# Antibody Fv variants against a DUF4625 protein

The target was a DUF4625 domain-containing protein from Odoribacteraceae.

Target sequence: MKQIYLLLFGVLFFVGCHDTKIGYLKTENASYGIDSLIIRKELDMTNVDDKNRVEKEIPWLTDNIQGVLGTAPIRYKLSGVKAPSVEAETIFLKEFKVRGGGRMELPLYTELPVGRYVVSLYLSNEDYSAVLTDVYTFIVKEK

Starting Fv, numbered sequentially along each chain: VH: QVQLVQSGAEVKKPGASVKVSCKASGYTFTDYAMHWVRQAPGQGLEWMGYISPNVGITKYNEKFRGKATMTSDTSASTAYMELSSLRSDDTAVYYCARFPTHIDPRAYWGQGTTVTVSS VL: DIVMTQSPSTLSASVGDRVTITCKASQDINKKLAWYQQKPGKAPKLLISDATSLQSGVPSRFSGSGSGTEFTLTISSLQPDDFATYFCQQLLSPPGTFGQGTKLEIK

Folding the sequences together gives this model.
Amino acid sequence: MKQIYLLLFGVLFFVGCHDTKIGYLKTENASYGIDSLIIRKELDMTNVDDKNRVEKEIPWLTDNIQGVLGTAPIRYKLSGVKAPSVEAETIFLKEFKVRGGGRMELPLYTELPVGRYVVSLYLSNEDYSAVLTDVYTFIVKEK
Amino acid sequence: QVQLVQSGAEVKKPGASVKVSCKASGYTFTDYAMHWVRQAPGQGLEWMGYISPNVGITKYNEKFRGKATMTSDTSASTAYMELSSLRSDDTAVYYCARFPTHIDPRAYWGQGTTVTVSS
Amino acid sequence: DIVMTQSPSTLSASVGDRVTITCKASQDINKKLAWYQQKPGKAPKLLISDATSLQSGVPSRFSGSGSGTEFTLTISSLQPDDFATYFCQQLLSPPGTFGQGTKLEIK
């Protein structure tokens, strides 16, 4: 009885030595296409796009990222940002959002200082993860 | 008003670990990164890293990578910093802090947590 | 990282003196500099942000000046409460580095 129990326990221990990963995540072709967005803090109401943005309260949105292939659900989050200052980094970390499909969002009336904000993303599903280093740039201008 | 309240002093032996807490109140916890700053006895202020509760990332001073681990619990509005494999030269006061911006030009510091590592 | 160098390391002064503490940055930081006061056993207290902007509740005898690479904290008439250690912090380049400190002692 004890000998059989110890043998079975030992066999279970060896069989349980490794976890099988299921699914996949491929990111080698991941891209937003145009990999930057110009954000203007002073909107021009004579510009049709700016007027529409103000009237409909449209935040600054990217497209969904393309070329990410993998087992659903795929989660997207910020991996890091290169910001022009400590204050700029602080504000970016407060304001930044990323949705499913990798659509990134900044507020219509961002408090971000003028400068370049280079974004890296962390992608994951159940068994896999990947980092997209410097995948997108937000360019904040006064006007 | 904004307050950062840290856990109490710790006395540890070499090789142990310690986890310091920093409870925030008076603002939306996820709106700001929480920074950690070390001050060894008689020494200056040394930035260790931050955690952003909003986006869930950390950034470390390379000196503290692998030594410090920064986490947060958004439901408790609390940031944590854990030091592993403690040595006597880890003896210091550890602060949590929120740095100024043009939105809020004030700085907010916890009261400090003294960690003493002795044989 | 941007290196911040304070001078002097220690300063002895008497009540009523005008004192000046200097902080030099290893590269141009514009006006992205903060000054802190720290007393023993206490957390640092922000005195001045953006090189020149006095924080609410800080006495007007404190002032800051400078831009680029050289910055000065001035106390126009030293009071007993001002004996402390003073730090600068650059806030241009993350992570935001500190000077080594200046200890202001009673003469």

All structures and binding effects here came from computation, not measurement.

## 1. Heavy S52T and H102I

Heavy S52, in CDR-H2, lay against target L93, while heavy H102, in CDR-H3, touched and hydrogen-bonded to target E87 and E111. Once S52T and H102I were made, the Fv was predicted to grip far more loosely than its parent, the starting design.

No reliable binding pose emerged. Isoleucine cannot make histidine's side-chain hydrogen bonds, a plausible cause, although neither mutation was tested alone.

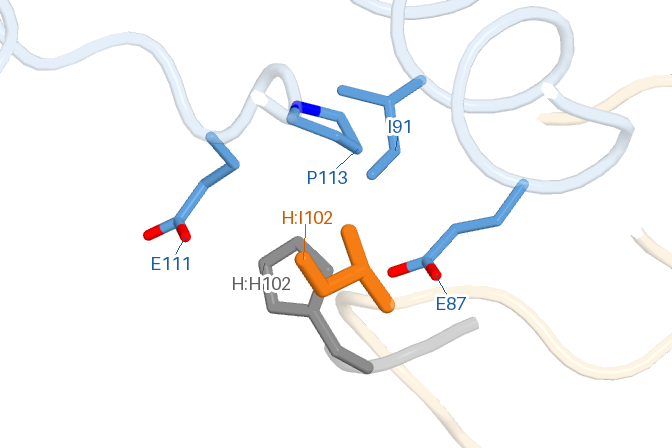
Heavy H102I overlaid on the parent's pose, with the old side chain gray, the new one orange, and target E87, I91, E111 and P113 blue. These views use one predicted model apiece and draw its polar contacts as dashes; a bond that most other predictions lack is treated as absent in the text.

## 2. Heavy I57L

Heavy I57, in CDR-H2, rested on target L78 and L93. Bearing I57L, the candidate was predicted to bind much more strongly, and it became the parent.

The leucine contacted target S79 instead. Moving the branch one carbon outward may have eased the fit against this strand, but the contacts alone did not explain so large a gain.

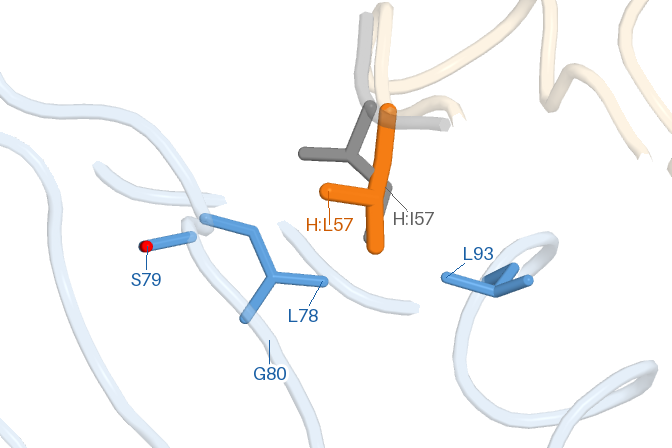
Heavy I57L beside target L78, S79, G80 and L93.

## 3. Light K32R

Light K32, in CDR-L1, formed a salt bridge with target E87. The prediction flagged K32R for a large affinity loss, and the parent was kept.

The candidate could not be placed on the target with confidence. Arginine preserved the charge, so its larger, flatter tip may have been the difficulty.

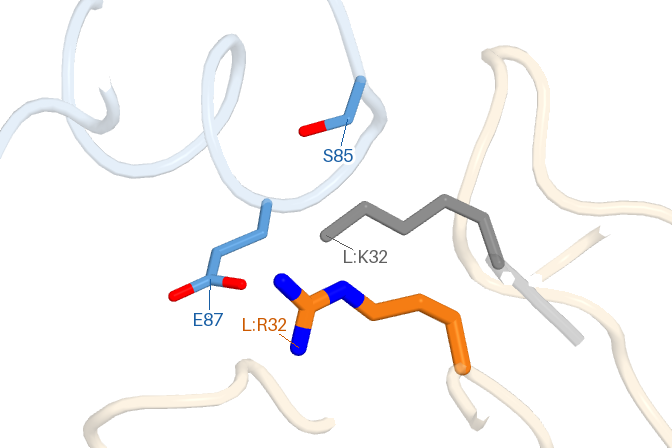
Light K32R beside target S85 and E87.

## 4. Heavy T101Y

Heavy T101, in CDR-H3, sat against the helical target residues E87 and T90. When the Fv took on T101Y, its predicted engagement was severely impaired, and the mutation was dropped.

The bound arrangement was uncertain. An aromatic ring was probably too bulky for the space threonine occupied beside the helix.

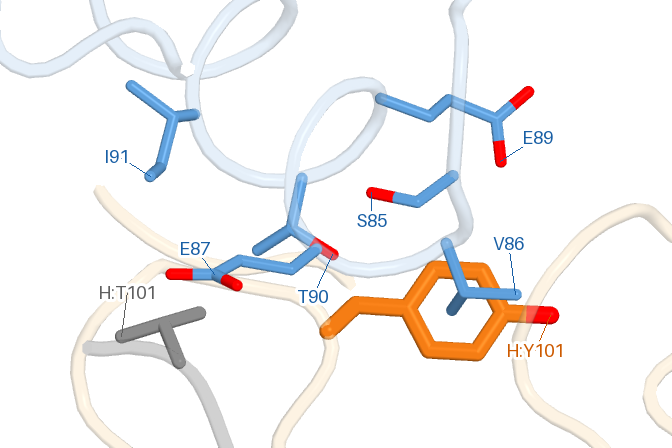
Heavy T101Y overlaid on the parent's pose, near target V86, E87, T90 and I91.

## 5. Heavy V55M and light S93R

Heavy V55, in CDR-H2, contacted target L78, and light S93, in CDR-L3, only grazed target V86. Carrying V55M and S93R, the candidate was expected to attach far less firmly, so the parent stayed.

Modelling gave no dependable complex. Both side chains grew and either could have crowded the interface, but their effects were not separated.

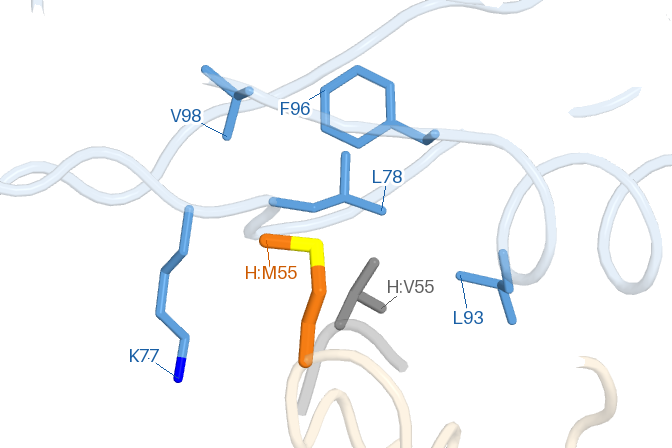
Heavy V55M overlaid on the parent's pose, near target K77, L78, L93 and F96.

## 6. Heavy T101S and H102L

Heavy T101 touched target E87 and T90, and heavy H102 hydrogen-bonded to target E87 and E111. With T101S and H102L in place, the modelled grip was far looser than the parent's, and neither was retained.

The new contacts could not be established. As in candidate 1, a hydrophobic residue had replaced the histidine, suggesting that its polar ring mattered, though losing threonine's methyl group may also have contributed.

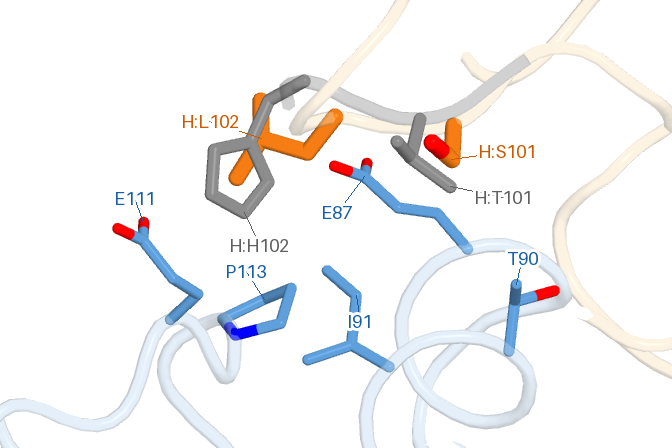
Heavy T101S and H102L overlaid on the parent's pose, near target E87, T90, I91 and E111.

## 7. Light P94Y

Light P94, in CDR-L3, lay against target S85, V86 and E89. Bearing P94Y, the Fv was computed to bind more strongly and became the parent.

Tyrosine kept contact with target V86 and E89. Elsewhere, heavy Y32 lost its contact with target T90, and light L92 lost its backbone hydrogen bond to target V86. The ring's broader surface may have outweighed those losses.

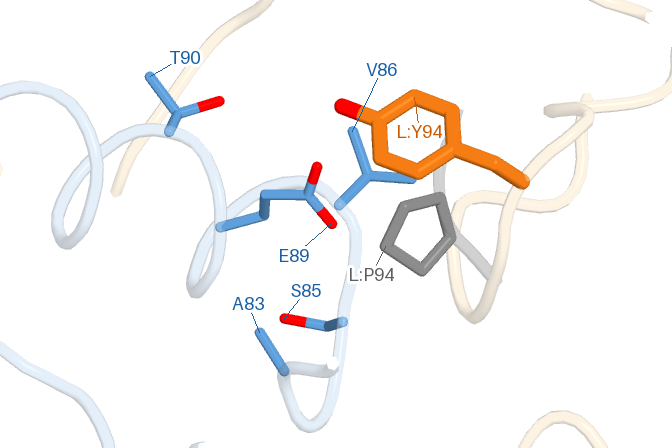
Light P94Y beside target S85, V86, E89 and T90.

## 8. Heavy F99Y and light Y94N

Heavy F99, in CDR-H3, only brushed target V86, while light Y94 covered target V86 and E89. Together, F99Y and Y94N were flagged for a predicted affinity gain, and both were carried forward.

Heavy Y99 now packed against target V86. Light N94 also touched that valine and hydrogen-bonded to target E89, its amide being a natural donor to a carboxylate. The light L92 backbone bond returned, while light K32 lost its salt bridge to target E87. Either mutation, or both, could have produced the gain.

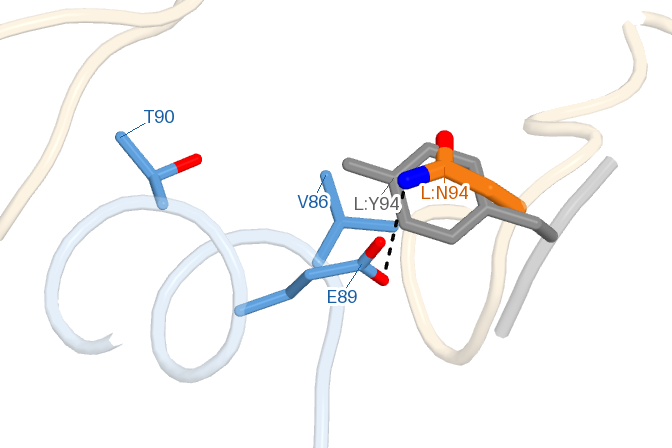
Light Y94N beside target V86, E89 and T90.

## 9. Heavy N54G

Heavy N54, in CDR-H2, hydrogen-bonded to the backbone of target L93 and K94. When the Fv took on N54G, its computed engagement fell sharply, and the parent stood.

Glycine made no lasting contact with the target. Removing the amide probably cost the loop an anchor, and added flexibility may have compounded the loss.

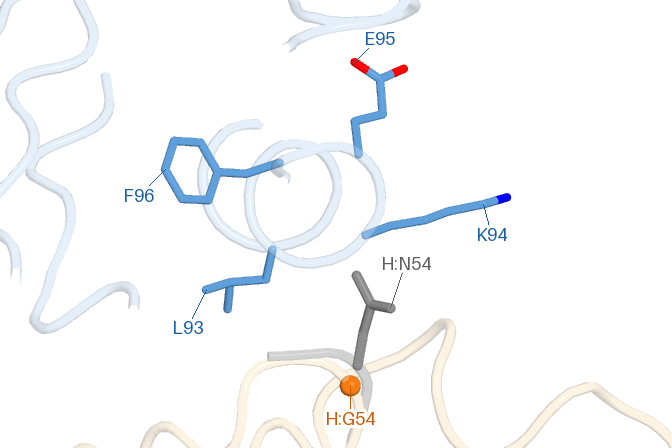
Heavy N54G beside target L93, K94, E95 and F96.

## 10. Heavy Y99P

Heavy Y99 rested against target V86. Carrying Y99P, the candidate was predicted to attach much less firmly and was set aside.

Proline had no consistent target contact, and the Fv shifted. Two salt bridges in the parent disappeared: heavy D31 to target K94, and heavy K59 to target E89. Besides removing the aromatic ring, proline may have distorted the base of CDR-H3.

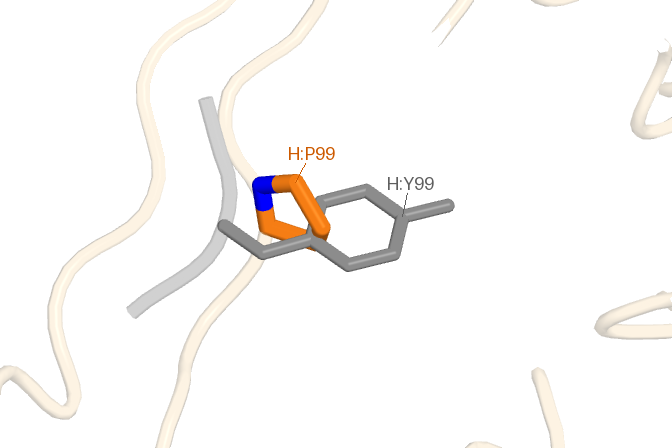
Heavy Y99P with the parent overlaid on the new pose and no target residue near enough to draw.

## 11. Heavy T101S and light K32E

In this parent, heavy T101 touched target E87, T90 and I91, and light K32 leaned on target S85. Once T101S and K32E were made, the Fv was expected to hold far more loosely, and both were discarded.

No trustworthy pose was found. The new glutamate may have been repelled by target E87, and serine may have packed less well, but neither effect was isolated.

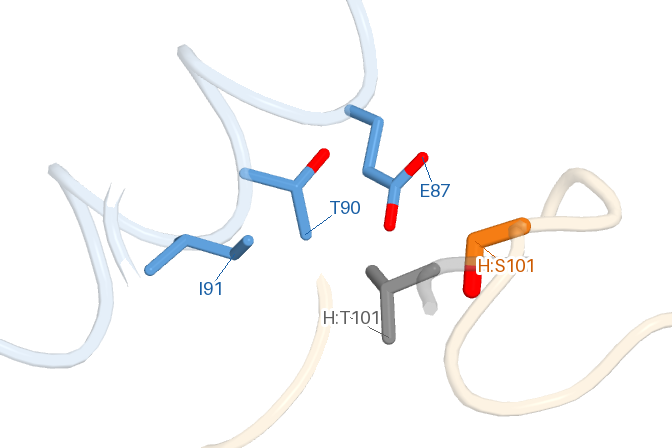
Heavy T101S beside target E87, T90 and I91.

## 12. Heavy D31M

Heavy D31, in CDR-H1, lay against target K94 and formed a salt bridge with it. Bearing D31M, the candidate bound far less strongly in the prediction, leaving the parent unchanged.

Its position on the target was unresolved. Methionine is uncharged, so the loss of the ion pair was a likely cause.

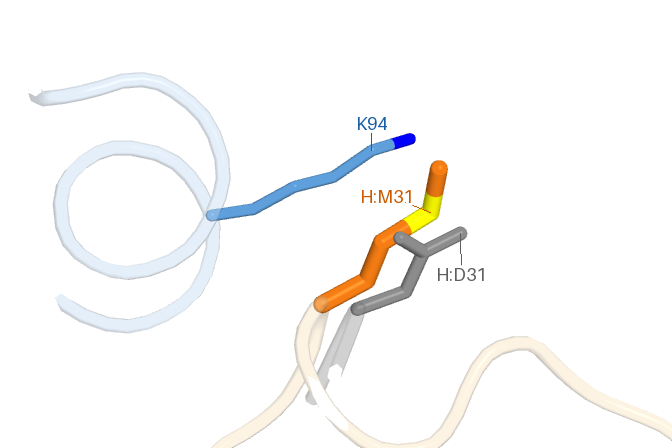
Heavy D31M overlaid on the parent's pose, near target K94.

## 13. Heavy T101A

Heavy T101 nestled against target E87, T90 and I91. T101A was flagged for a predicted affinity loss, plain but not drastic, and was not kept.

Alanine scarcely reached those three residues, suggesting that it underfilled the site. Heavy N54 gained a hydrogen bond to the backbone of target F96, and the heavy G56 backbone gained one to target K77. However, the heavy D31 salt bridge broke, and light D50 came close to the like-charged target E87.

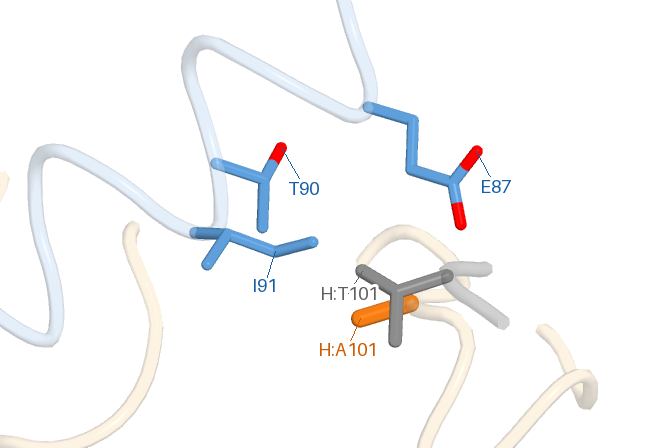
Heavy T101A beside target E87, T90 and I91.

## 14. Heavy T101Y

The mutation from candidate 4 was applied to the current parent, where heavy T101 contacted target E87, T90 and I91. On taking T101Y, the Fv showed greatly impaired engagement in the model, and the parent remained.

Tyrosine packed against target E87 and T90 but not I91. Heavy H102 lost hydrogen bonds to target E87 and the target E111 backbone, and heavy D31 lost its salt bridge. The bulky ring seemed to fit only by disturbing other contacts.

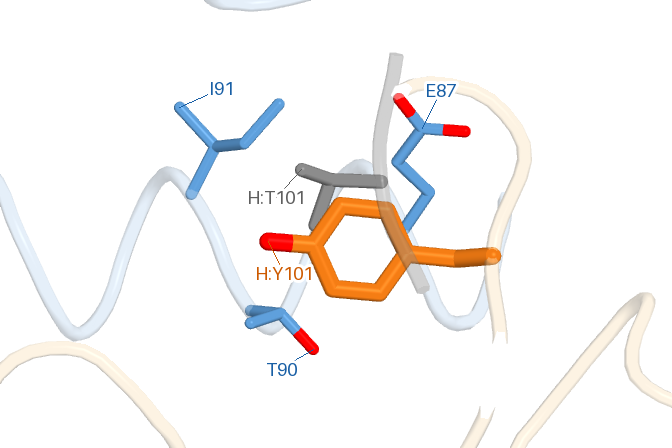
Heavy T101Y beside target E87, T90 and I91.

## 15. Heavy L57N and P100Y

Heavy L57 lay on target L78 and S79, while heavy P100, in CDR-H3, skimmed target E87. Carrying L57N and P100Y, the candidate was computed to attach far less firmly and was rejected.

Asparagine made only glancing contact with target L78, S79, G80 and L93, and tyrosine still hardly reached target E87. Lost hydrophobic packing, a less constrained CDR-H3, or both could have been responsible.

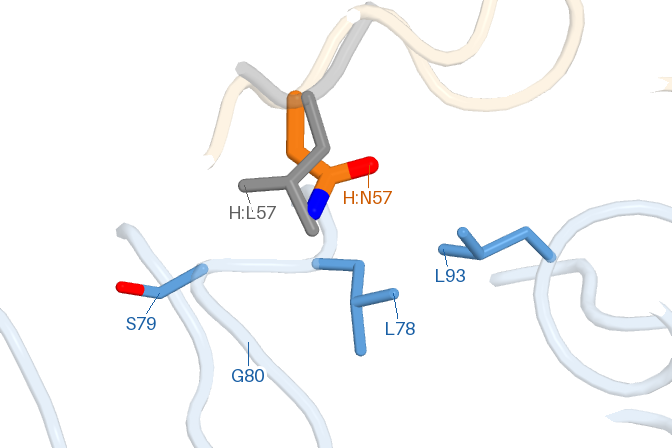
Heavy L57N beside target L78, S79, G80 and L93.

## Final design and target preferences

Candidate 8 was the best overall and was predicted to bind far better than the start. It carried heavy I57L, heavy F99Y and light P94N, the last by way of tyrosine.

Final sequence: VH: QVQLVQSGAEVKKPGASVKVSCKASGYTFTDYAMHWVRQAPGQGLEWMGYISPNVGLTKYNEKFRGKATMTSDTSASTAYMELSSLRSDDTAVYYCARYPTHIDPRAYWGQGTTVTVSS VL: DIVMTQSPSTLSASVGDRVTITCKASQDINKKLAWYQQKPGKAPKLLISDATSLQSGVPSRFSGSGSGTEFTLTISSLQPDDFATYFCQQLLSNPGTFGQGTKLEIK

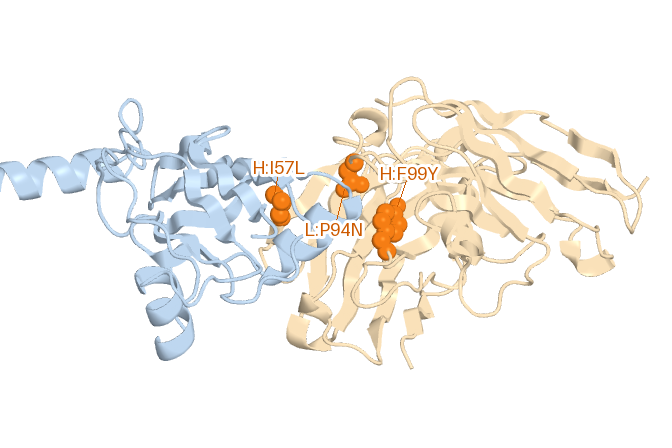
The final complex, with the target pale blue, the Fv pale orange and side chains that differ from the start as orange spheres.

The confidently modelled interface centred on target V86 through K94, flanked by target L78, S79 and E111. The predictions favored polar partners for the target's charges and exposed backbone: heavy D31 for target K94, heavy H102 for target E87 and E111, and heavy N54 for the backbone of target L93 and K94. Target E89 was met by light N94 and by heavy Y50 and K59, the latter two never varied.

For packing, they favored leucine at heavy 57 against the target strand, and threonine over both alanine and tyrosine at heavy 101. Heavy Y99 and light N94, favored as a pair, contacted target V86, whose backbone bonded to light L91 and L92.

The predictions argued against removing the charge at heavy 31 or the amide at heavy 54, placing proline at heavy 99, or putting arginine at light 32. Hydrophobic residues at heavy 102, serine at heavy 101, asparagine at heavy 57 and glutamate at light 32 also fared poorly, though each was seen only alongside a second mutation.